The starting design is an antibody Fv, a heavy and a light variable domain, modelled against the sigma factor-binding protein Crl from Plesiomonas shigelloides.

Target: MLVLGQPRSKLIRKLTALGPYLRESQCLEQQFFFDCLAVCANPRLPTEKREFWGWWLELQADADRQALTYQYRFGFYDKNGDWLEKPLPDKTIADEVHNTLRVFYPRLRQLLHSLEIELQPAPGVCGIDLNTAA

Starting design: VH: QVQLKESGPGLVAPSQSLSITCTVSGFSLTEYNVNWIRQPPGKGLEWLGMILPSGSTEYNSALKSRLSITKDNSKSQVFLKMNSLQTDDTARYYCARQGDFFKLLFNFDYWGQGTLVTVSA VL: DIQMTQTTSSLSASLGDRVTISCRASHDINNFLNWYQQKPDGTLKLLIYYTSKLQSGVPSRFSGSGSGTDYSLTISNLEQEDVATYFCQQSLNVLTTFGGGTKLEIK

Numbering is sequential along each chain, and binder residues are marked heavy or light. Heavy CDR-H2 sits on the target helix running from R13 to L18, where heavy E58 forms salt bridges with target R13 and K14. The greasy CDR-H3 loop lies across target G19, P20 and Y21 and reaches a second helix at V103 and R107. The light chain covers that helix from V103 to Q110, while light Y50 meets target A134.

Nothing here is measured in a lab: all structures and outcomes are computed predictions. Each design is built on, and compared with, the best one so far, called the template.

## Design 1

Q: Can I order light L to P at position 92 with light N to R at position 93 without worrying about losing binding?

A: No, predicted binding drops sharply. In the template, light L92 rests against target P106, R107 and Q110, and light N93 against Q110. The variant cannot be placed reliably. Proline may distort the loop, or arginine may be repelled by target R107.

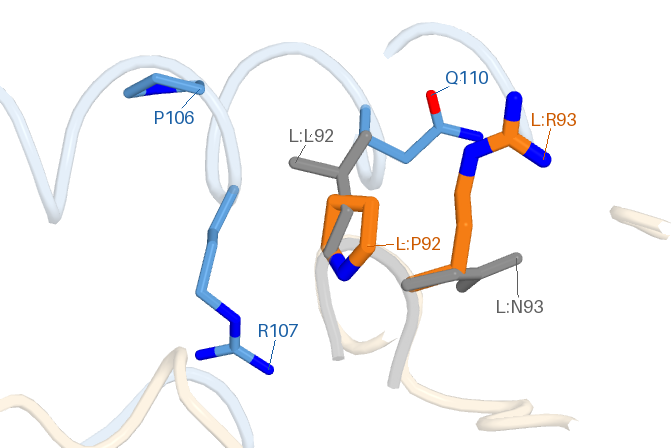
Light L92P and N93R overlaid on the template's pose near target P106, R107 and Q110, with old side chains gray, new ones orange and target residues blue. In every panel, a dashed line is a polar contact in that particular model; the description keeps to bonds found in a majority of the models.

## Design 2

Q: Does the variant with heavy L to N at position 105 and light N to S at position 93 show enhanced predicted affinity over the template?

A: Yes, enhanced. Heavy 105 gives up its contact with target V103, and neighbouring heavy L104 takes it up. Light S93 only grazes target R107 and Q110. CDR-H3 may settle more comfortably, though either substitution could be responsible. This becomes the template.

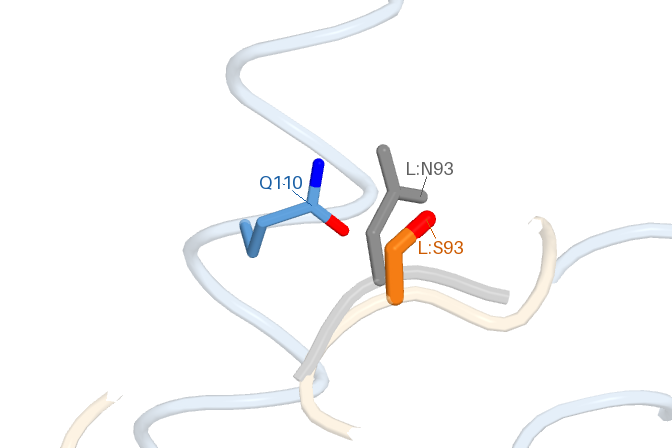
Light N93S beside target Q110.

## Design 3

Q: Would heavy L to F at position 104 with heavy F to M at position 106 strengthen how the binder grips the target?

A: No, the modelled grip weakens. Heavy F104 extends beyond target V103 to target Y21 and F104, and adds a backbone hydrogen bond to R107. Heavy M106, however, only brushes target R107, which the phenylalanine lay against. Losing that ring beside the arginine may outweigh the added contacts.

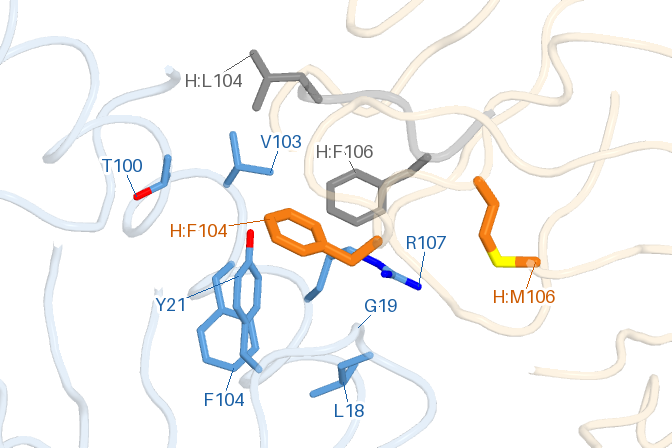
Heavy L104F and F106M near target Y21, V103, F104 and R107, with the old binder overlaid on the new pose.

## Design 4

Q: Is heavy F to L at position 102 with heavy L to I at position 104 likely to strengthen binding?

A: Yes, stronger binding is predicted. Heavy 102 trades a faint contact with target Y21 for faint ones with target C36, L37, A38 and T100. Heavy I104 stays on target V103. The smaller residue at heavy 102 may fit better, but the contacts give no clear reason. Both substitutions enter the template.

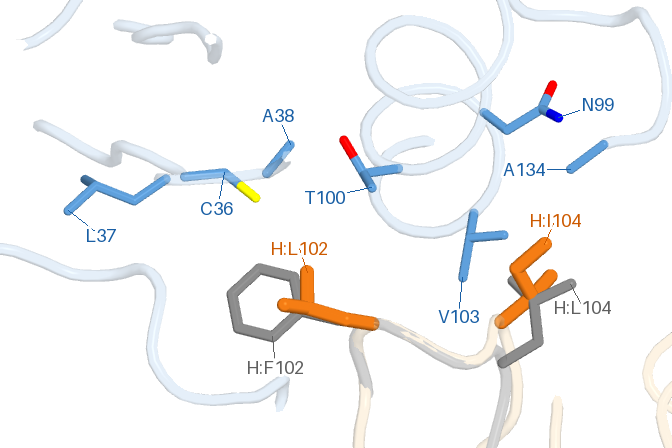
Heavy F102L and L104I near target C36, L37, A38, T100 and V103.

## Design 5

Q: Can I order light S to Y at position 93 without losing binding?

A: No, expect a large loss. In the current template, light S93 hydrogen-bonds to target Q110. With tyrosine, no dependable pose emerges. The site probably lacks room for a large side chain, which would also fit the arginine in design 1.

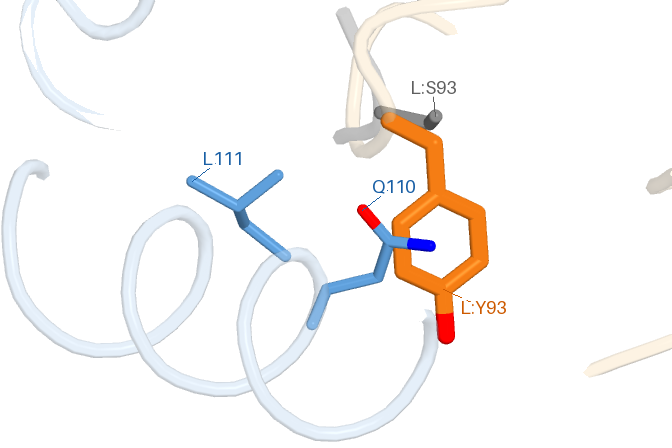
Light S93Y overlaid on the template's pose near target Q110 and L111.

## Design 6

Q: Does heavy L to N at position 102 with light N to D at position 30 enhance predicted affinity?

A: No, it is greatly diminished. Light D30 stays on target P106 and gains a salt bridge with target R109. Yet the pose shifts, and heavy N102 leaves the patch around target L37 to skim Y21. A polar amide may suit that largely nonpolar patch poorly, and the new salt bridge does not rescue the pair.

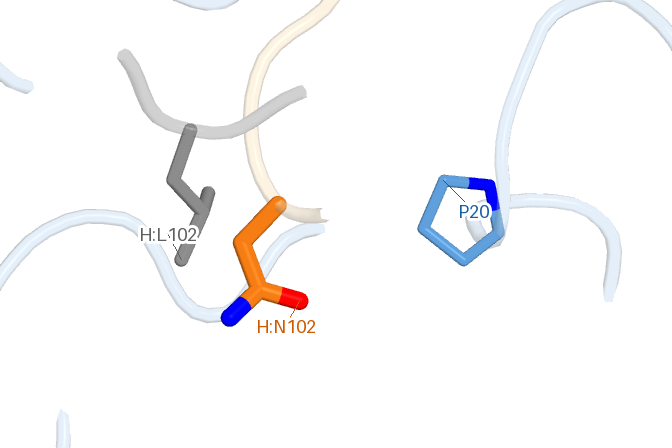
Heavy L102N near target P20, with the old binder overlaid on the new pose.

## Design 7

Q: Would heavy L to F at position 102 with heavy F to L at position 108 tighten the grip?

A: No, the predicted grip loosens. Heavy F102 retains only a slight touch on target L37, losing C36, A38 and T100. Heavy 108 makes no lasting target contact in either form. The result agrees with design 4 in favoring leucine at heavy 102, although heavy F108 may also support the loop.

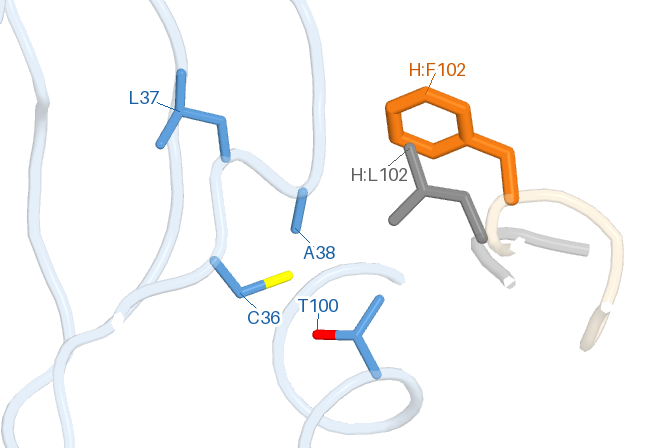
Heavy L102F near target C36, L37, A38 and T100.

## Design 8

Q: Is light Y to E at position 50 with light L to T at position 92 likely to strengthen binding?

A: No, it probably weakens it severely. Light Y50 lies against target A134 and hydrogen-bonds to its backbone, while light L92 covers target P106, R107 and Q110. The variant has no trustworthy pose. Both substitutions replace a sizeable nonpolar surface with a smaller, more polar group, and either could be at fault.

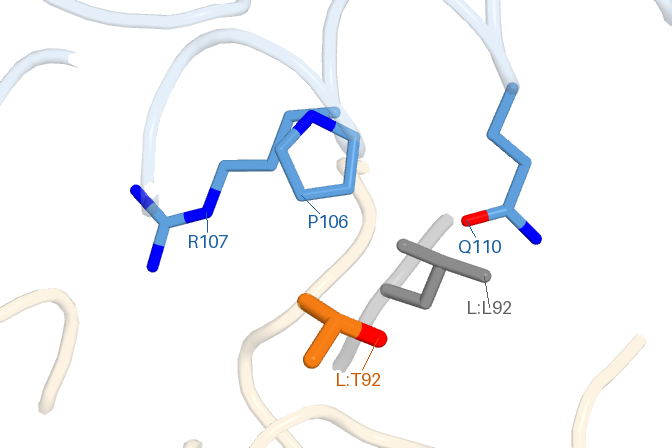
Light L92T near target P106, R107 and Q110.

## Design 9

Q: Can I order heavy L to P at position 102 with heavy I to L at position 104 and keep binding?

A: No, predicted binding falls steeply. Heavy P102 presses on target A38, heavy L104 spreads from target V103 to target Y21 and F104, and heavy F106 gains target L18. These added contacts do not explain the loss. Proline may force an unfavorable shape on CDR-H3.

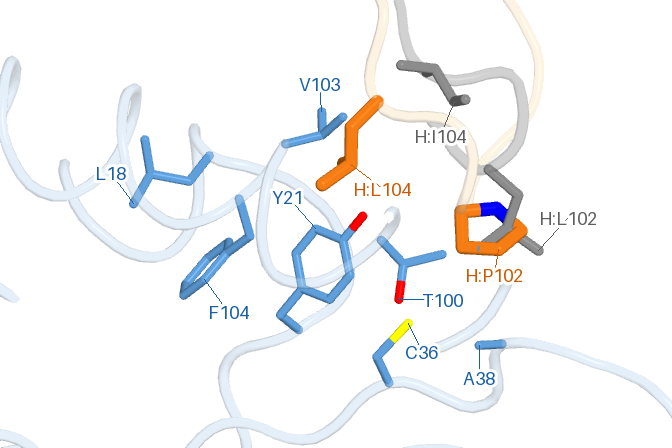
Heavy L102P and I104L near target Y21, A38, V103 and F104.

## Design 10

Q: Does the variant with light Y to G at position 50 show enhanced predicted affinity?

A: No, diminished. Glycine has no side chain, so both the packing against target A134 and the hydrogen bond to its backbone disappear. This lone substitution shows that the tyrosine contributes in the model, without separating its ring from its hydroxyl.

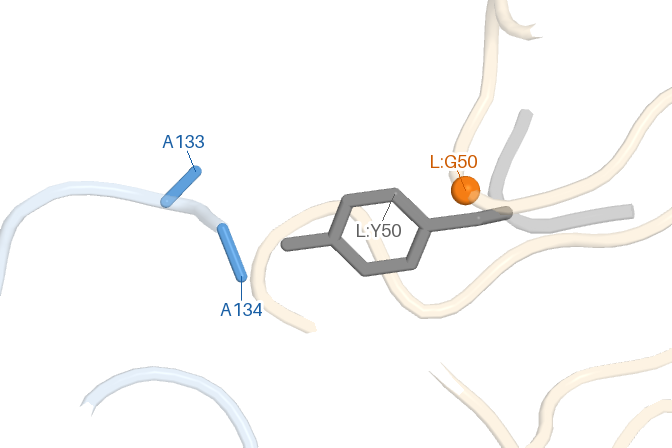
Light Y50G near target A133 and A134.

## Design 11

Q: Would heavy N to S at position 107 strengthen the grip?

A: Yes, it strengthens modelled binding. Neither residue holds a steady contact with the target, but light Y50 now also rests on target V103. The effect is presumably indirect: a smaller side chain in CDR-H3 may let its neighbours sit closer to the helix. This becomes the template.

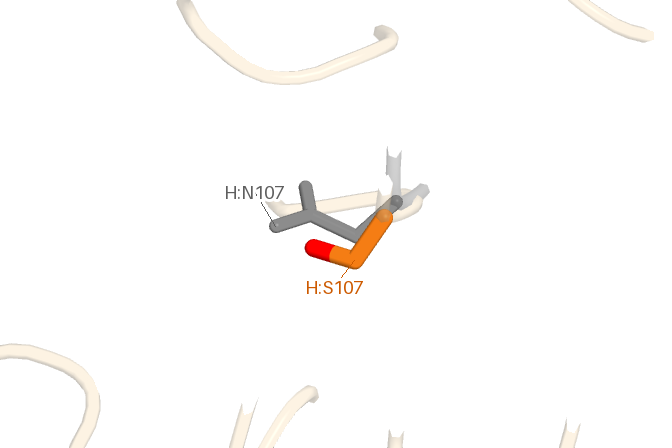
Heavy N107S, with no target residue close enough to be drawn.

## Design 12

Q: Is heavy T to V at position 57 likely to strengthen binding?

A: No, it is predicted to be neutral. Both residues just brush target R13. Valine has much the same shape as threonine, and the hydroxyl appears to matter little here. The template stays.

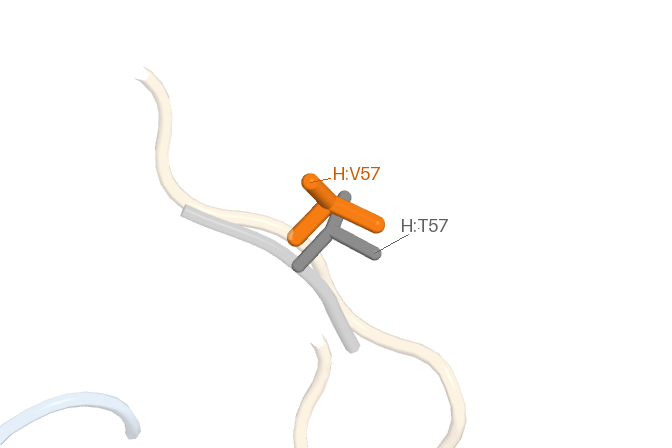
Heavy T57V, with no target residue near enough to show.

## Design 13

Q: Can I order heavy S to F at position 56 with light N to E at position 31 without losing binding?

A: Yes, predicted binding holds steady. Heavy S56 only grazes target R13, whereas phenylalanine lies across R13, T16 and A17. Light 31 remains marginal to target A133. Heavy M50 also picks up target A17, and light V94 target L18. The extra packing brings no net gain, so the template stays.

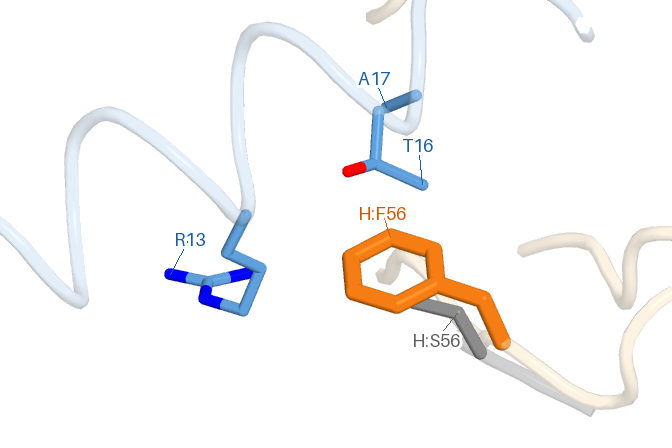
Heavy S56F near target R13, T16 and A17.

## Design 14

Q: Does heavy L to W at position 102 with light Y to L at position 50 enhance predicted affinity?

A: No, it is much diminished. Heavy W102 turns a loose fit into firm contact with target P20, Y21 and C36. But light L50 lets go of target V103 and A134, and light L92 loses its backbone hydrogen bond to target R107. The missing ring at light 50 probably hurts, as in design 10, and tryptophan's bulk may add to the cost.

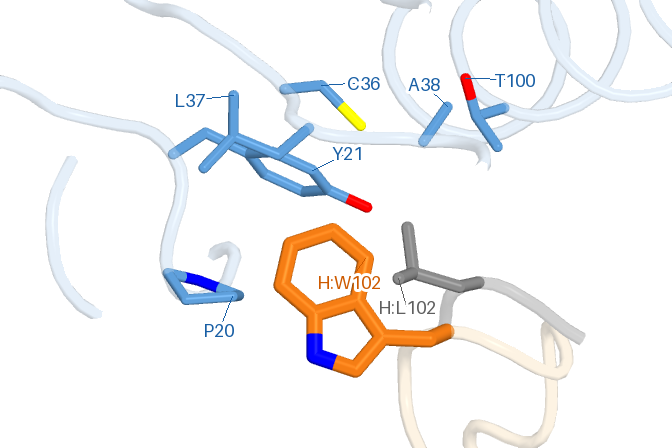
Heavy L102W near target P20, Y21 and C36.

## Design 15

Q: Would heavy I to L at position 104 with light S to L at position 91 strengthen the grip?

A: No, modelled binding stays roughly where it was. Heavy L104 keeps target N99 and V103 and adds T100. Light 91 keeps its hydrogen bond to target R107, which uses the backbone, though light L92 loses its own. Leucine seems acceptable at heavy 104, pointing to proline as the likelier problem in design 9. The template stays.

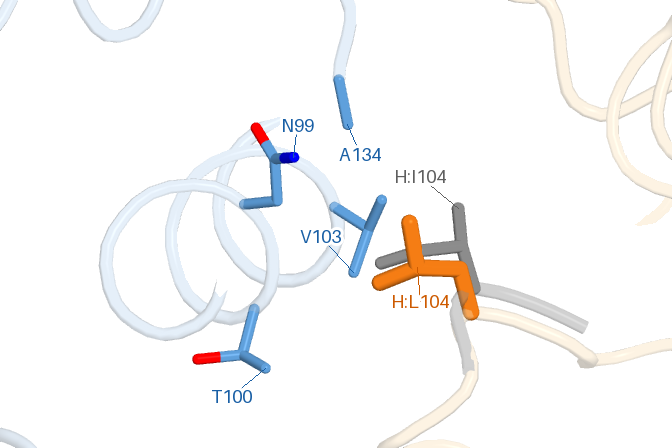
Heavy I104L near target N99, T100 and V103.

## Design 16

Q: Is light L to T at position 92 with light V to A at position 94 likely to strengthen binding?

A: No, a large loss is predicted. In the template, light L92 lies on the target helix around R107, and light V94 on target A17. With both shortened, no convincing pose is found. Every design that replaces light L92 ends this way, suggesting an anchor, although it is never changed alone.

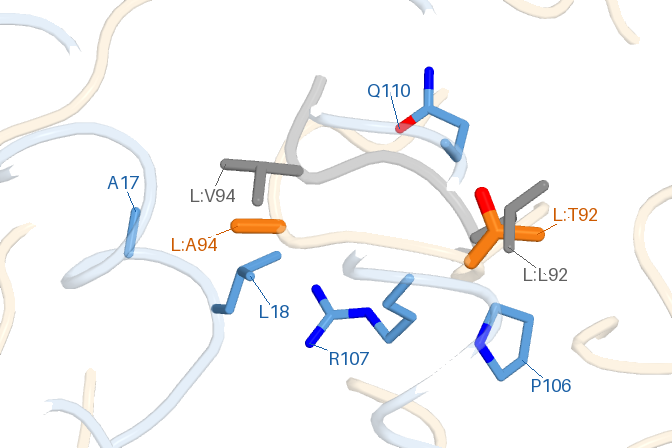
Light L92T and V94A overlaid on the template's pose near target A17, P106, R107 and Q110.

## Design 17

Q: Can I order heavy L to I at position 102 with light Y to F at position 50 without losing binding?

A: Yes, binding is expected to hold. Heavy I102 exchanges several faint contacts for a firmer one with target A38. Light F50 loses the hydrogen bond to target A134 but still covers V103 and A134. The ring therefore seems to matter more than the hydroxyl. The template stays.

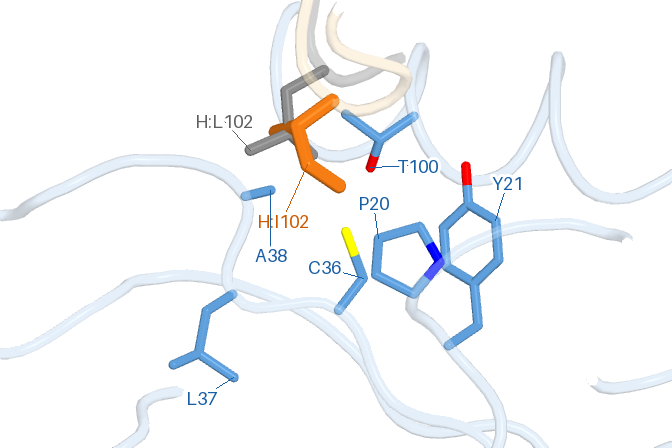
Heavy L102I near target C36, L37, A38 and T100.

## What the predictions favor

The best overall is design 11, with a confidently modelled interface and much stronger predicted binding than the start. It carries heavy F102L, L104I, L105N and N107S, and light N93S.

Final design: VH: QVQLKESGPGLVAPSQSLSITCTVSGFSLTEYNVNWIRQPPGKGLEWLGMILPSGSTEYNSALKSRLSITKDNSKSQVFLKMNSLQTDDTARYYCARQGDFLKINFSFDYWGQGTLVTVSA VL: DIQMTQTTSSLSASLGDRVTISCRASHDINNFLNWYQQKPDGTLKLLIYYTSKLQSGVPSRFSGSGSGTDYSLTISNLEQEDVATYFCQQSLSVLTTFGGGTKLEIK

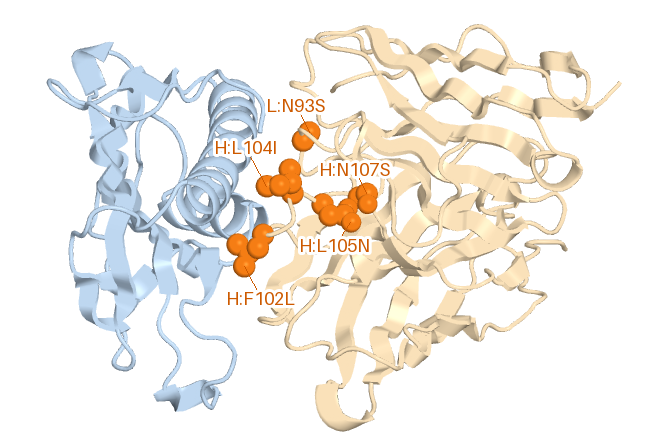
The whole final complex, with the target pale blue, the binder pale orange and side chains that differ from the start as orange spheres.

The predictions favor nonpolar cover for the target helix bearing V103, P106 and R107. That means leucine at light 92, an aromatic ring at light 50 reaching target A134, and isoleucine or leucine at heavy 104. Phenylalanine at heavy 106 appears worth keeping. Light F32 on this helix and heavy E58 against target R13 and K14 are also in the final interface, but neither is varied.

Elsewhere, modest size is favored: leucine or isoleucine at heavy 102, and serine at light 93 and heavy 107. Avoid large side chains at light 93 and loss of the ring at light 50. Be wary of replacing light L92, or of proline, asparagine or aromatic residues at heavy 102, though that evidence comes from paired substitutions. Added contacts alone are a poor guide to predicted binding on this target.